Q: What surface does this minibinder cover on its target, phosphoheptose isomerase from Myxococcia?
The target sequence is MTDFERFTAKYYDDLIDTIRRLDRRALRPVLDVLMTVAERGSTLWIAGNGGSAALADHTACEISKGTHANSEPPIHAVSLTANGPMMTALANDVAYDQVFSRQLEFYLDEGDALLFVSTSGNSPNVLEACRYARKCKAPTIAFVGYQGGELAHLADHVVHAEVDNCGIAEDVLQSVMHVLTQYIEAKRKGGLG
The starting binder is MNAKERLMAYGRELVSKAEALLRENADGDKDARKQLQDAVKNAKQVLKDAASAGDDPETRDSLRKAAKLLRRGLRHVRLMAAQQ

Structure prediction before any mutation:
């Protein structure tokens, strides 16, 4: 077995182990928040940095388009990283630590909810936004990896991919998004029988 | 509770919050107050109509739209009060 084959085997063993250790009971409160947002016609705001910004953008797409059914209202999900001019203007004119919280000051309404994706759980801009959302009494969801960081203690609902690997954490957390969106779509289309 | 009944309960909650905020800001911004007052009036009518309707998509949509107007009005009054 080559060193590449050994590395690949270990990576997928760690990924499988992380999936097996995931507390699936943590998914129910997240689903309940999503369904309440959908029912009320309010907004889910999503934020993350780097690879987690890509997850935030993809999650917004999947929650909106991926849960669509003809007779059901669309779920309005918006990523706070999707407007590049907004991100650069806030980073340049205010502070990078406030690029998400300042957008929430502009747009957060009664009945909205927040999803934060942060594998470290310690990104200052995510923590600031979570504090702002909690001050406004908006439900907060955290998708975290590693040891969960400060975000795991601050958010109302936590999904924790307990692994010391950013890529594995992101893979597992993206799978949770797919599980939830596929379930909501199937439920809306009557496919769970 | 069915979906209509949950939306009606939410609508009543928002009306209660809106009326409390209007009392707290009696001398607040005139335009913001009017927007929220109009949203409250609209929501009360939508809630009344929904009480005699079935749990159907049109009724649920009307309740969601009324809730949205209330949320916008609440935010506007809160923003103007914070500028004071």
């Amino acid at each position: 077995m080559t060193d590449f084959e050994r590395f690949t085997a270990k990576y997928y063993d760690d990924l499988i182990d992380t999936i097996r250790r995931l507390d699936r009971r943590a998914l129910r409160p997240v689903l309940d928040v999503l369904m309440t947002v959908a029912e009320r016609g309010s907004t889910l705001w999503i934020a993350g940095n780097g690879g987690s910004a890509a997850l935030a953008d993809h999650t917004a797409c999947e929650i909106s388009k991926g849960t669509h059914a003809n007779s059901e209202p669309p779920i309005h999900a918006v990523s706070l990283t999707a407007n590049g001019p907004m991100m650069t203007a806030l980073a340049n004119d205010v502070a990078y630590d406030q690029v998400f919280s300042r957008q929430l000051e502009f747009y957060l309404d009664e009945g909205d909810a927040l999803l934060f994706v942060s594998t470290s759980g310690n990104s200052p801009n995510v923590l600031e936004a979570c504090r702002y959302a909690r001050k406004c009494k908006a439900p907060t969801i955290a998708f975290v990896g590693y040891q969960g960081g400060e975000l795991a203690h601050l958010a109302d609902h936590v999904v924790h991919a307990e692994v010391d690997n950013c890529g594995i954490a992101e893979d597992v957390l993206q799978s949770v998004m797919h599980v939830l969106t596929q379930y909501i779509e199937a439920k809306r289309k009557g496919g769970l029988g | 509770m069915n979906a209509k009944e949950r939306l009606m309960a939410y609508g009543r909650e928002l009306v209660s919050k809106a009326e409390a905020l209007l009392r707290e800001n009696a001398d607040g911004d005139k335009d913001a107050r009017k927007q929220l007052q109009d949203a409250v009036k609209n929501a009360k009518q939508v809630l009344k109509d929904a009480a005699s309707a079935g749990d159907d998509p049109e009724t649920r949509d009307s309740l969601r739209k009324a809730a949205k107007l209330l949320r916008r009005g609440l935010r506007h009054v809160r923003l103007m009060a914070a500028q004071q």

A: It covers a charged patch of helix and loop, around target residues Glu39 to Ser42, Pro73, and Glu105 to Gly111. The binder's first helix lies against Glu39, Arg40 and Glu110, while its third presents a row of arginines to the target's backbone and acidic side chains. All structures and effects here are computed, not measured, and come from comparing predicted interfaces. Each candidate is one edit to the incumbent, the best design so far.

Q: If the binder carried Leu7Trp, would its predicted binding get stronger?

A: No, it is predicted to weaken greatly. Leu7, in the binder's first helix, rests against target Glu39. With tryptophan there, the complex has no reliably predicted arrangement, so the new contacts are unknown. The large ring may not fit where leucine does.

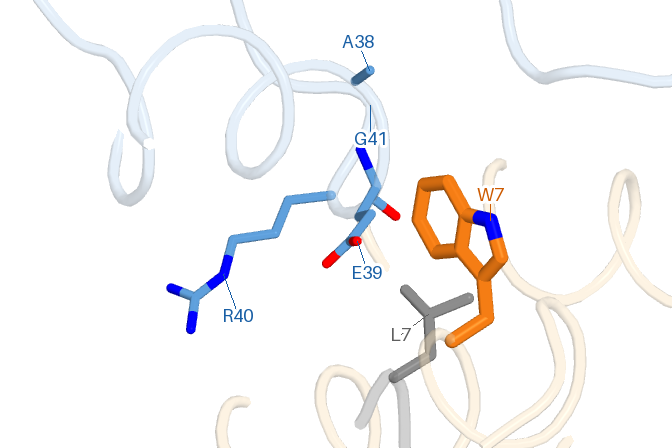
Leu7Trp near target Ala38 to Gly41, with the old side chain in gray, the new one in orange and target residues in blue. Each close-up shows one of several predicted models, with close polar atoms joined by dashes; only those that persist from model to model count as bonds in the text.

Q: For Arg75Gln, which direction does predicted binding take?

A: Downward: modelled binding deteriorates. Arg75, in the third helix, forms a salt bridge with target Asp109 and a hydrogen bond to the backbone of Phe106. Glutamine bonds to the target's Leu108 backbone instead, and binder Arg71 also loses touch with Asp109. A neutral amide apparently cannot make up for the charge pair.

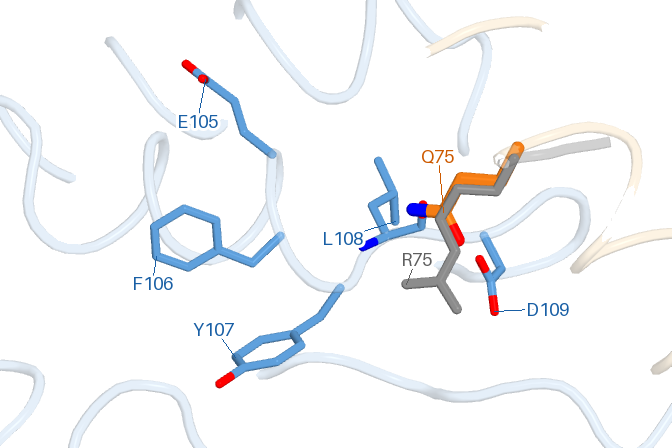
Arg75Gln beside target residues Glu105 to Asp109.

Q: Can I make Tyr10Phe without expecting to lose binding?

A: Yes, binding is predicted to improve. Tyr10, in the first helix, lies against target Arg40. Phenylalanine keeps that contact and also meets Gly111, although binder Arg71 gives up its hydrogen bond to the Arg40 backbone. Without the hydroxyl, the ring may settle more comfortably against the target's loop. This candidate becomes the incumbent.

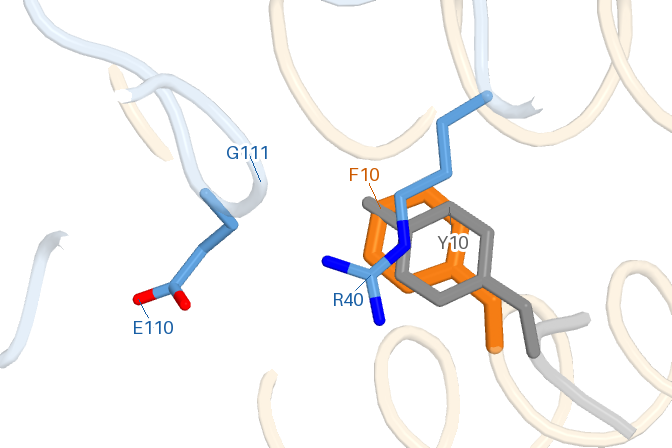
Tyr10Phe with target Arg40, Glu110 and Gly111.

Q: How does modelled binding shift, if at all, with Arg78Phe?

A: It shifts downward in the prediction. Neither side chain holds a consistent target contact in this comparison, so direct contacts don't explain the drop. In the starting model, however, this third-helix arginine pairs with target Glu110, and its charge may matter near that acidic loop.

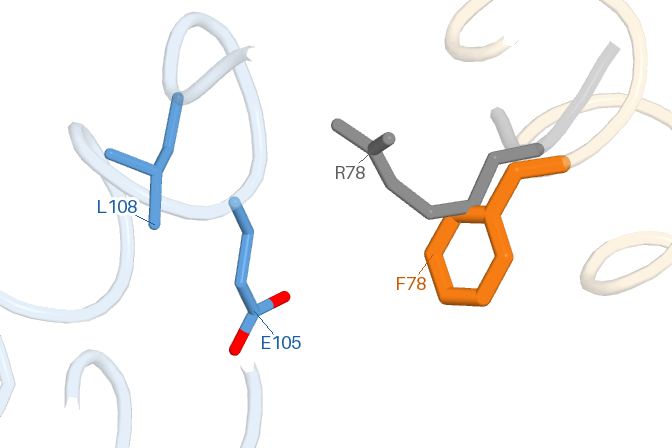
Arg78Phe near target Glu105 and Leu108.

Q: Does Leu74Met give the target a stronger predicted partner than the incumbent?

A: No, a roughly equivalent one in the model. Leu74, in the third helix, only grazes target Glu110, while the longer, flexible methionine settles against it. Extra nonpolar contact with a charged residue seems to add little, and the edit is not kept.

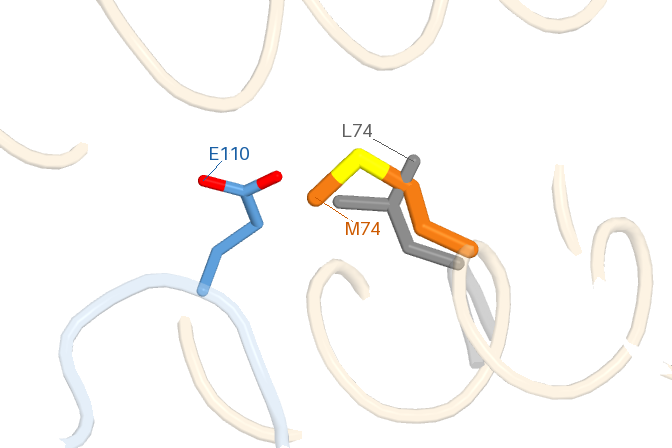
Leu74Met beside target Glu110.

Q: With Arg12Gln, would the binder be expected to hold the target more tightly?

A: No, predicted binding stays about the same. Neither arginine nor glutamine engages the target from this first-helix position, which probably explains why removing the charge matters so little. The incumbent stays.

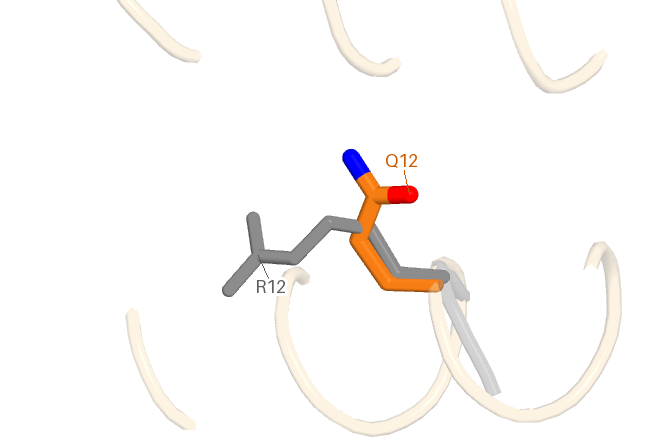
Arg12Gln, with no target residue close enough to be drawn.

Q: What is the direction of any predicted change with Leu79Ala?

A: There is no clear change in modelled binding. Leu79, in the third helix, just brushes target Glu105 and Phe106, and the shorter alanine loses that touch. Such glancing contact appears dispensable, but trimming it brings no gain, so leucine stays.

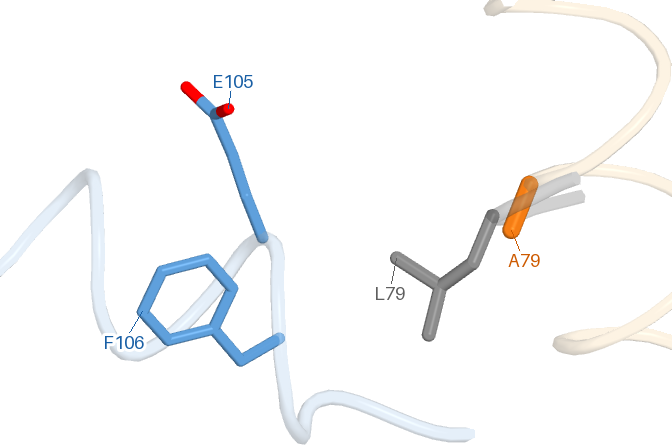
Leu79Ala near target Glu105 and Phe106.

Q: Is Arg64His a safe edit as far as predicted binding goes?

A: No, binding is expected to drop sharply. From the third helix, Arg64 donates a hydrogen bond to the backbone of target Glu39 and lies along Arg40 and Pro73. Histidine keeps the bond and the Arg40 contact but misses Pro73. It is shorter and mostly neutral, so arginine's reach and charge may matter beyond the hydrogen bond itself.

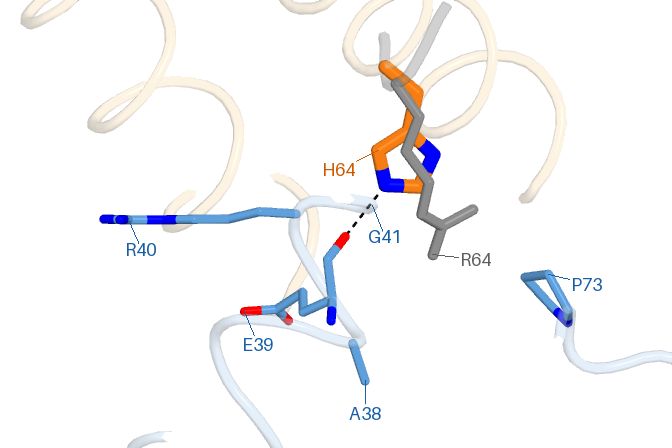
Arg64His with target Ala38 to Gly41 and Pro73.

Q: Can you tell me whether Asp61Asn shifts predicted binding?

A: It doesn't shift appreciably in the model. Position 61 is in the third helix, where neither aspartate nor asparagine makes a lasting target contact. This negative charge seems too far away to matter, and the edit is left behind.

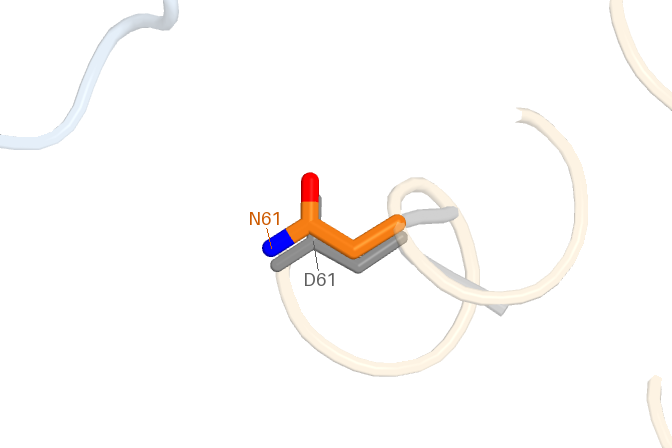
Asp61Asn, with no target residue near enough to be shown.

Q: Could you check whether Leu7Tyr makes a stronger predicted partner than the incumbent?

A: It makes a far weaker one in the prediction. Leucine sits against target Glu39, whereas tyrosine, like tryptophan, leaves the binder's placement uncertain. Together the two results suggest that this spot has little room for a large, rigid aromatic ring.

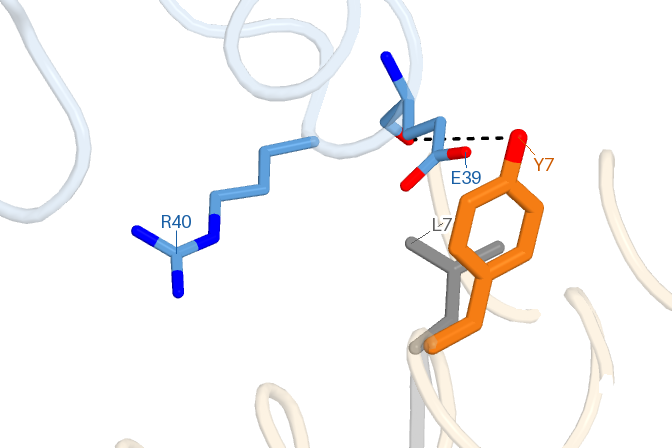
Leu7Tyr beside target Glu39 and Arg40.

Q: If the binder carried Arg71Gln, would modelled binding strengthen?

A: No, it is predicted to stay about level. Arg71, in the third helix, bonds to the backbone of target Gly41 and touches Ser42, Asp109 and Glu110. Glutamine keeps the Asp109 contact and bonds to the Glu110 backbone instead. Elsewhere, binder Phe10 gains contact with Glu110, and binder Arg64 loses Pro73. These changes may cancel, or the arginine may contribute little overall. The incumbent is unchanged.

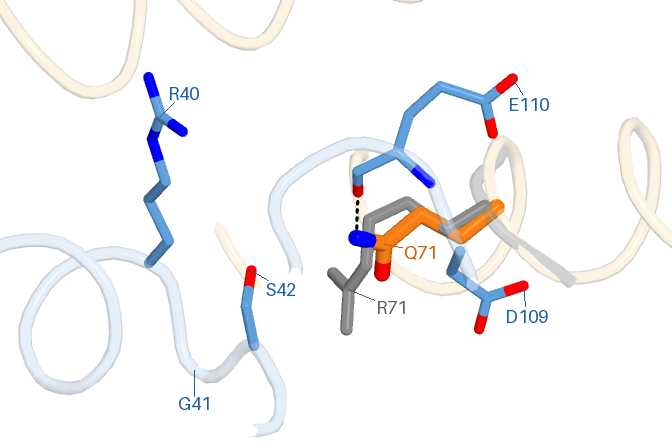
Arg71Gln among target Arg40, Gly41, Ser42, Asp109 and Glu110.

Q: For Arg78Leu, which way does the prediction move?

A: Downward: computed binding gets worse. Again, neither residue shows a persistent target contact that would account for it. Leucine and phenylalanine differ in shape but both remove a positive charge, which points to an electrostatic role for Arg78, though only by inference.

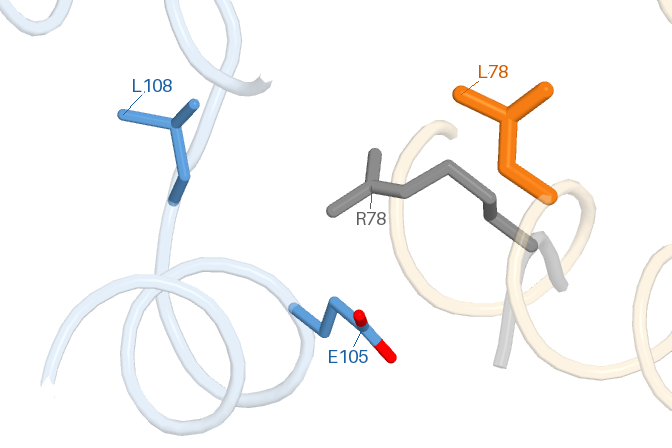
Arg78Leu near target Glu105 and Leu108.

Q: Can I use Arg71Ala without worrying about a predicted loss of binding?

A: Yes, the model says binding should improve. Alanine gives up the hydrogen bond to target Gly41 and the contacts with Ser42 and Glu110, touching only Asp109. Lost contacts alone don't explain a gain. Perhaps a long side chain costs as much in crowding and lost flexibility as its bonds return, while alanine fits easily and favors a helix. This becomes the incumbent, with Phe10 carried along.

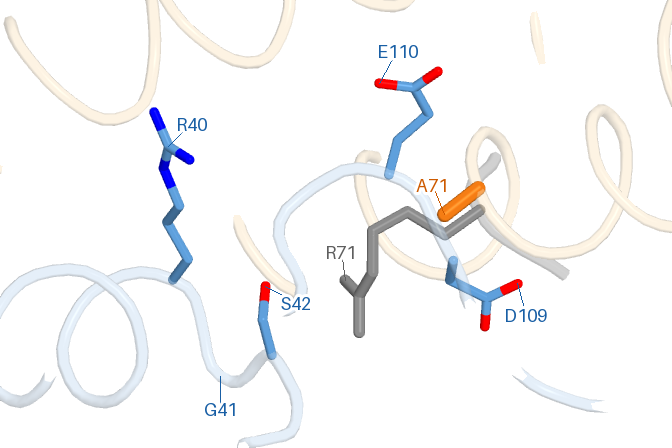
Arg71Ala with target Arg40, Gly41, Ser42, Asp109 and Glu110.

Q: How does Arg64Lys shift predicted binding, if it does?

A: Predicted binding shifts downward. Lysine still lies against target Arg40 but loses the hydrogen bond to the Glu39 backbone. Lysine keeps the charge without the bond, and histidine keeps the bond with little charge. Since both fall short, the site seems to need arginine's combination of length, charge and hydrogen bonding.

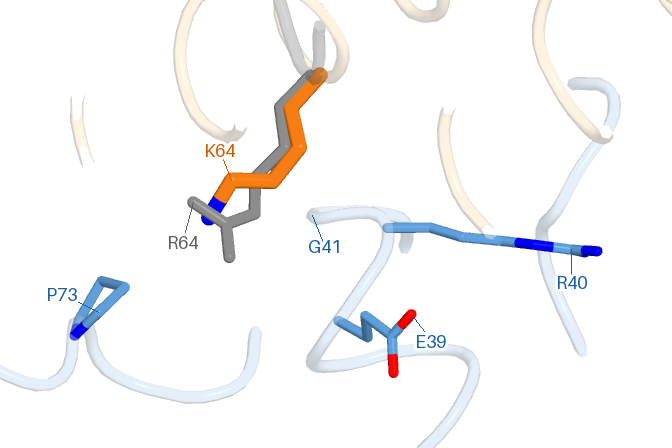
Arg64Lys with target Glu39, Arg40, Gly41 and Pro73.

Q: Does Ala71Val offer the target a stronger modelled partner than the incumbent?

A: No, a weaker one by prediction. Valine touches target Asp109 just as alanine does, but binder Arg75 no longer rests closely against that aspartate. Valine branches right next to the backbone, so it may crowd Arg75, which sits a helical turn away, and it is also less suited to a helix.

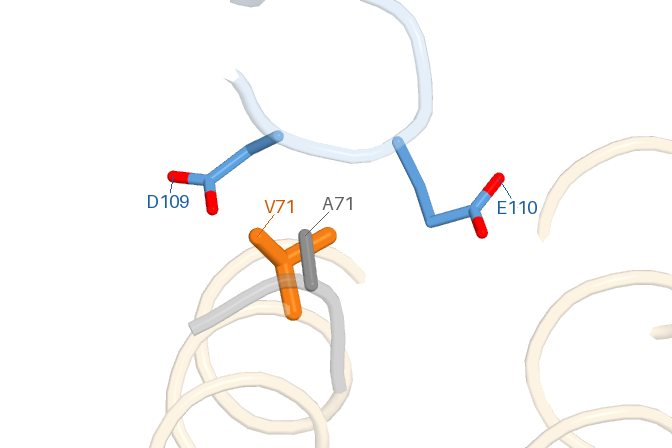
Ala71Val beside target Asp109 and Glu110.

Q: Would predicted binding get stronger if the binder carried Arg6Tyr?

A: No, it would weaken a great deal in the model. Arg6, in the first helix, lies against target Glu39 and forms a salt bridge with it. Tyrosine keeps the contact and adds a hydrogen bond to Arg40, but cannot pair charges. The new bond seems a poor substitute for the salt bridge.

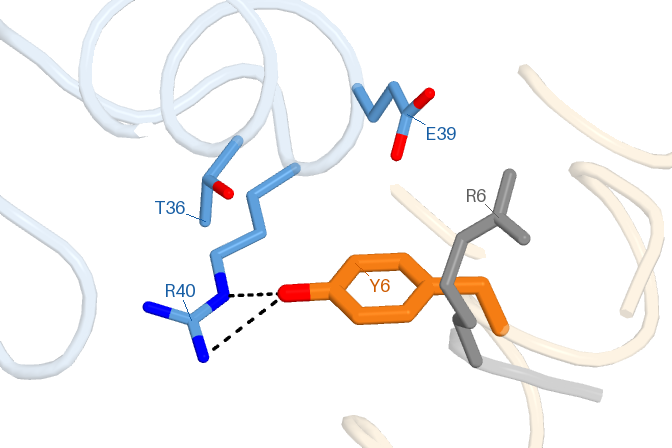
Arg6Tyr with target Thr36, Glu39 and Arg40.

Q: For Ala71Ile, in which direction does computed binding change?

A: Downward, and the predicted loss is large. Isoleucine extends alanine's contact with target Asp109 to include Glu110. Binder Arg75 gains a hydrogen bond to the Tyr107 backbone but loses its close fit against Tyr107 and Asp109. As with valine, branched nonpolar bulk beside the acidic loop seems to disturb Arg75. The unbranched arginine and glutamine may be better able to bend aside.

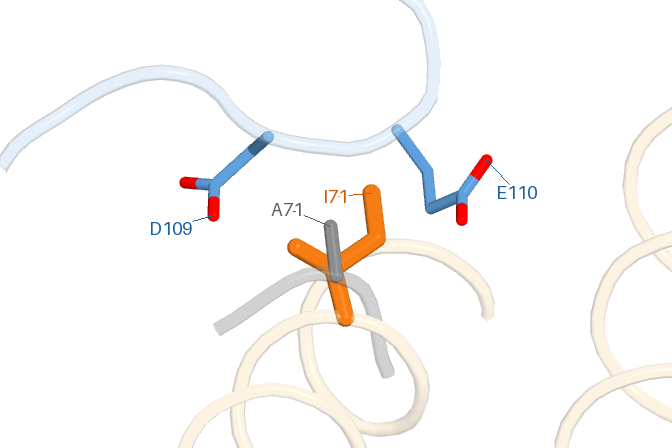
Ala71Ile beside target Asp109 and Glu110.

Q: Which design comes out best overall?

A: The one carrying Tyr10Phe + Arg71Ala. It is predicted to bind far better than the starting design, and its interface is modelled with confidence.
Its sequence is MNAKERLMAFGRELVSKAEALLRENADGDKDARKQLQDAVKNAKQVLKDAASAGDDPETRDSLRKAAKLLARGLRHVRLMAAQQ

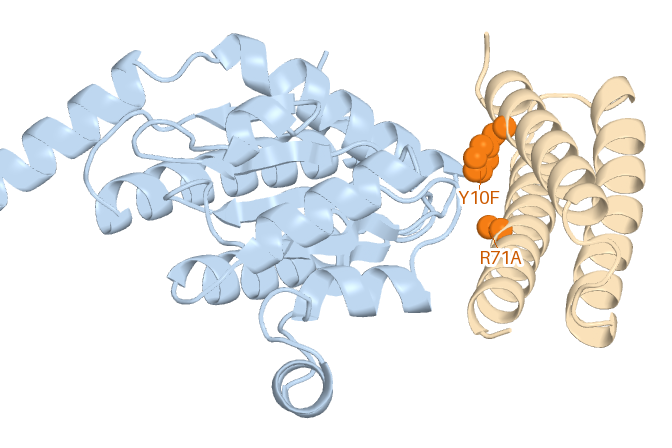
The final complex, with the target in pale blue, the binder in pale orange and the side chains that differ from the start as orange spheres.

Q: What does this target want from a binder?

A: The predictions favor arginines placed against its acidic residues and exposed backbone. Binder Arg6 pairs with target Glu39, and Arg64 bonds to that residue's backbone. Arg75 pairs with target Asp109 and bonds to the Phe106 backbone. Arg78 also appears useful, although its salt bridge to Glu110, present in the final model, is not seen consistently. Binder Leu14 and Lys17 meet Glu110 too, and Glu13 puts a like charge close to it, but no candidate tests those positions.

Among these charges, the models favor a close fit: leucine at binder position 7 against target Glu39 and Arg40, phenylalanine at 10 against Arg40 and Gly111, and a small alanine at 71 against Asp109. Positions 12, 61, 74 and 79 tolerate the edits tried. The predictions argue against large aromatics at 7, valine or isoleucine at 71, and giving up the arginines at 6, 64, 75 or 78, even for lysine at 64.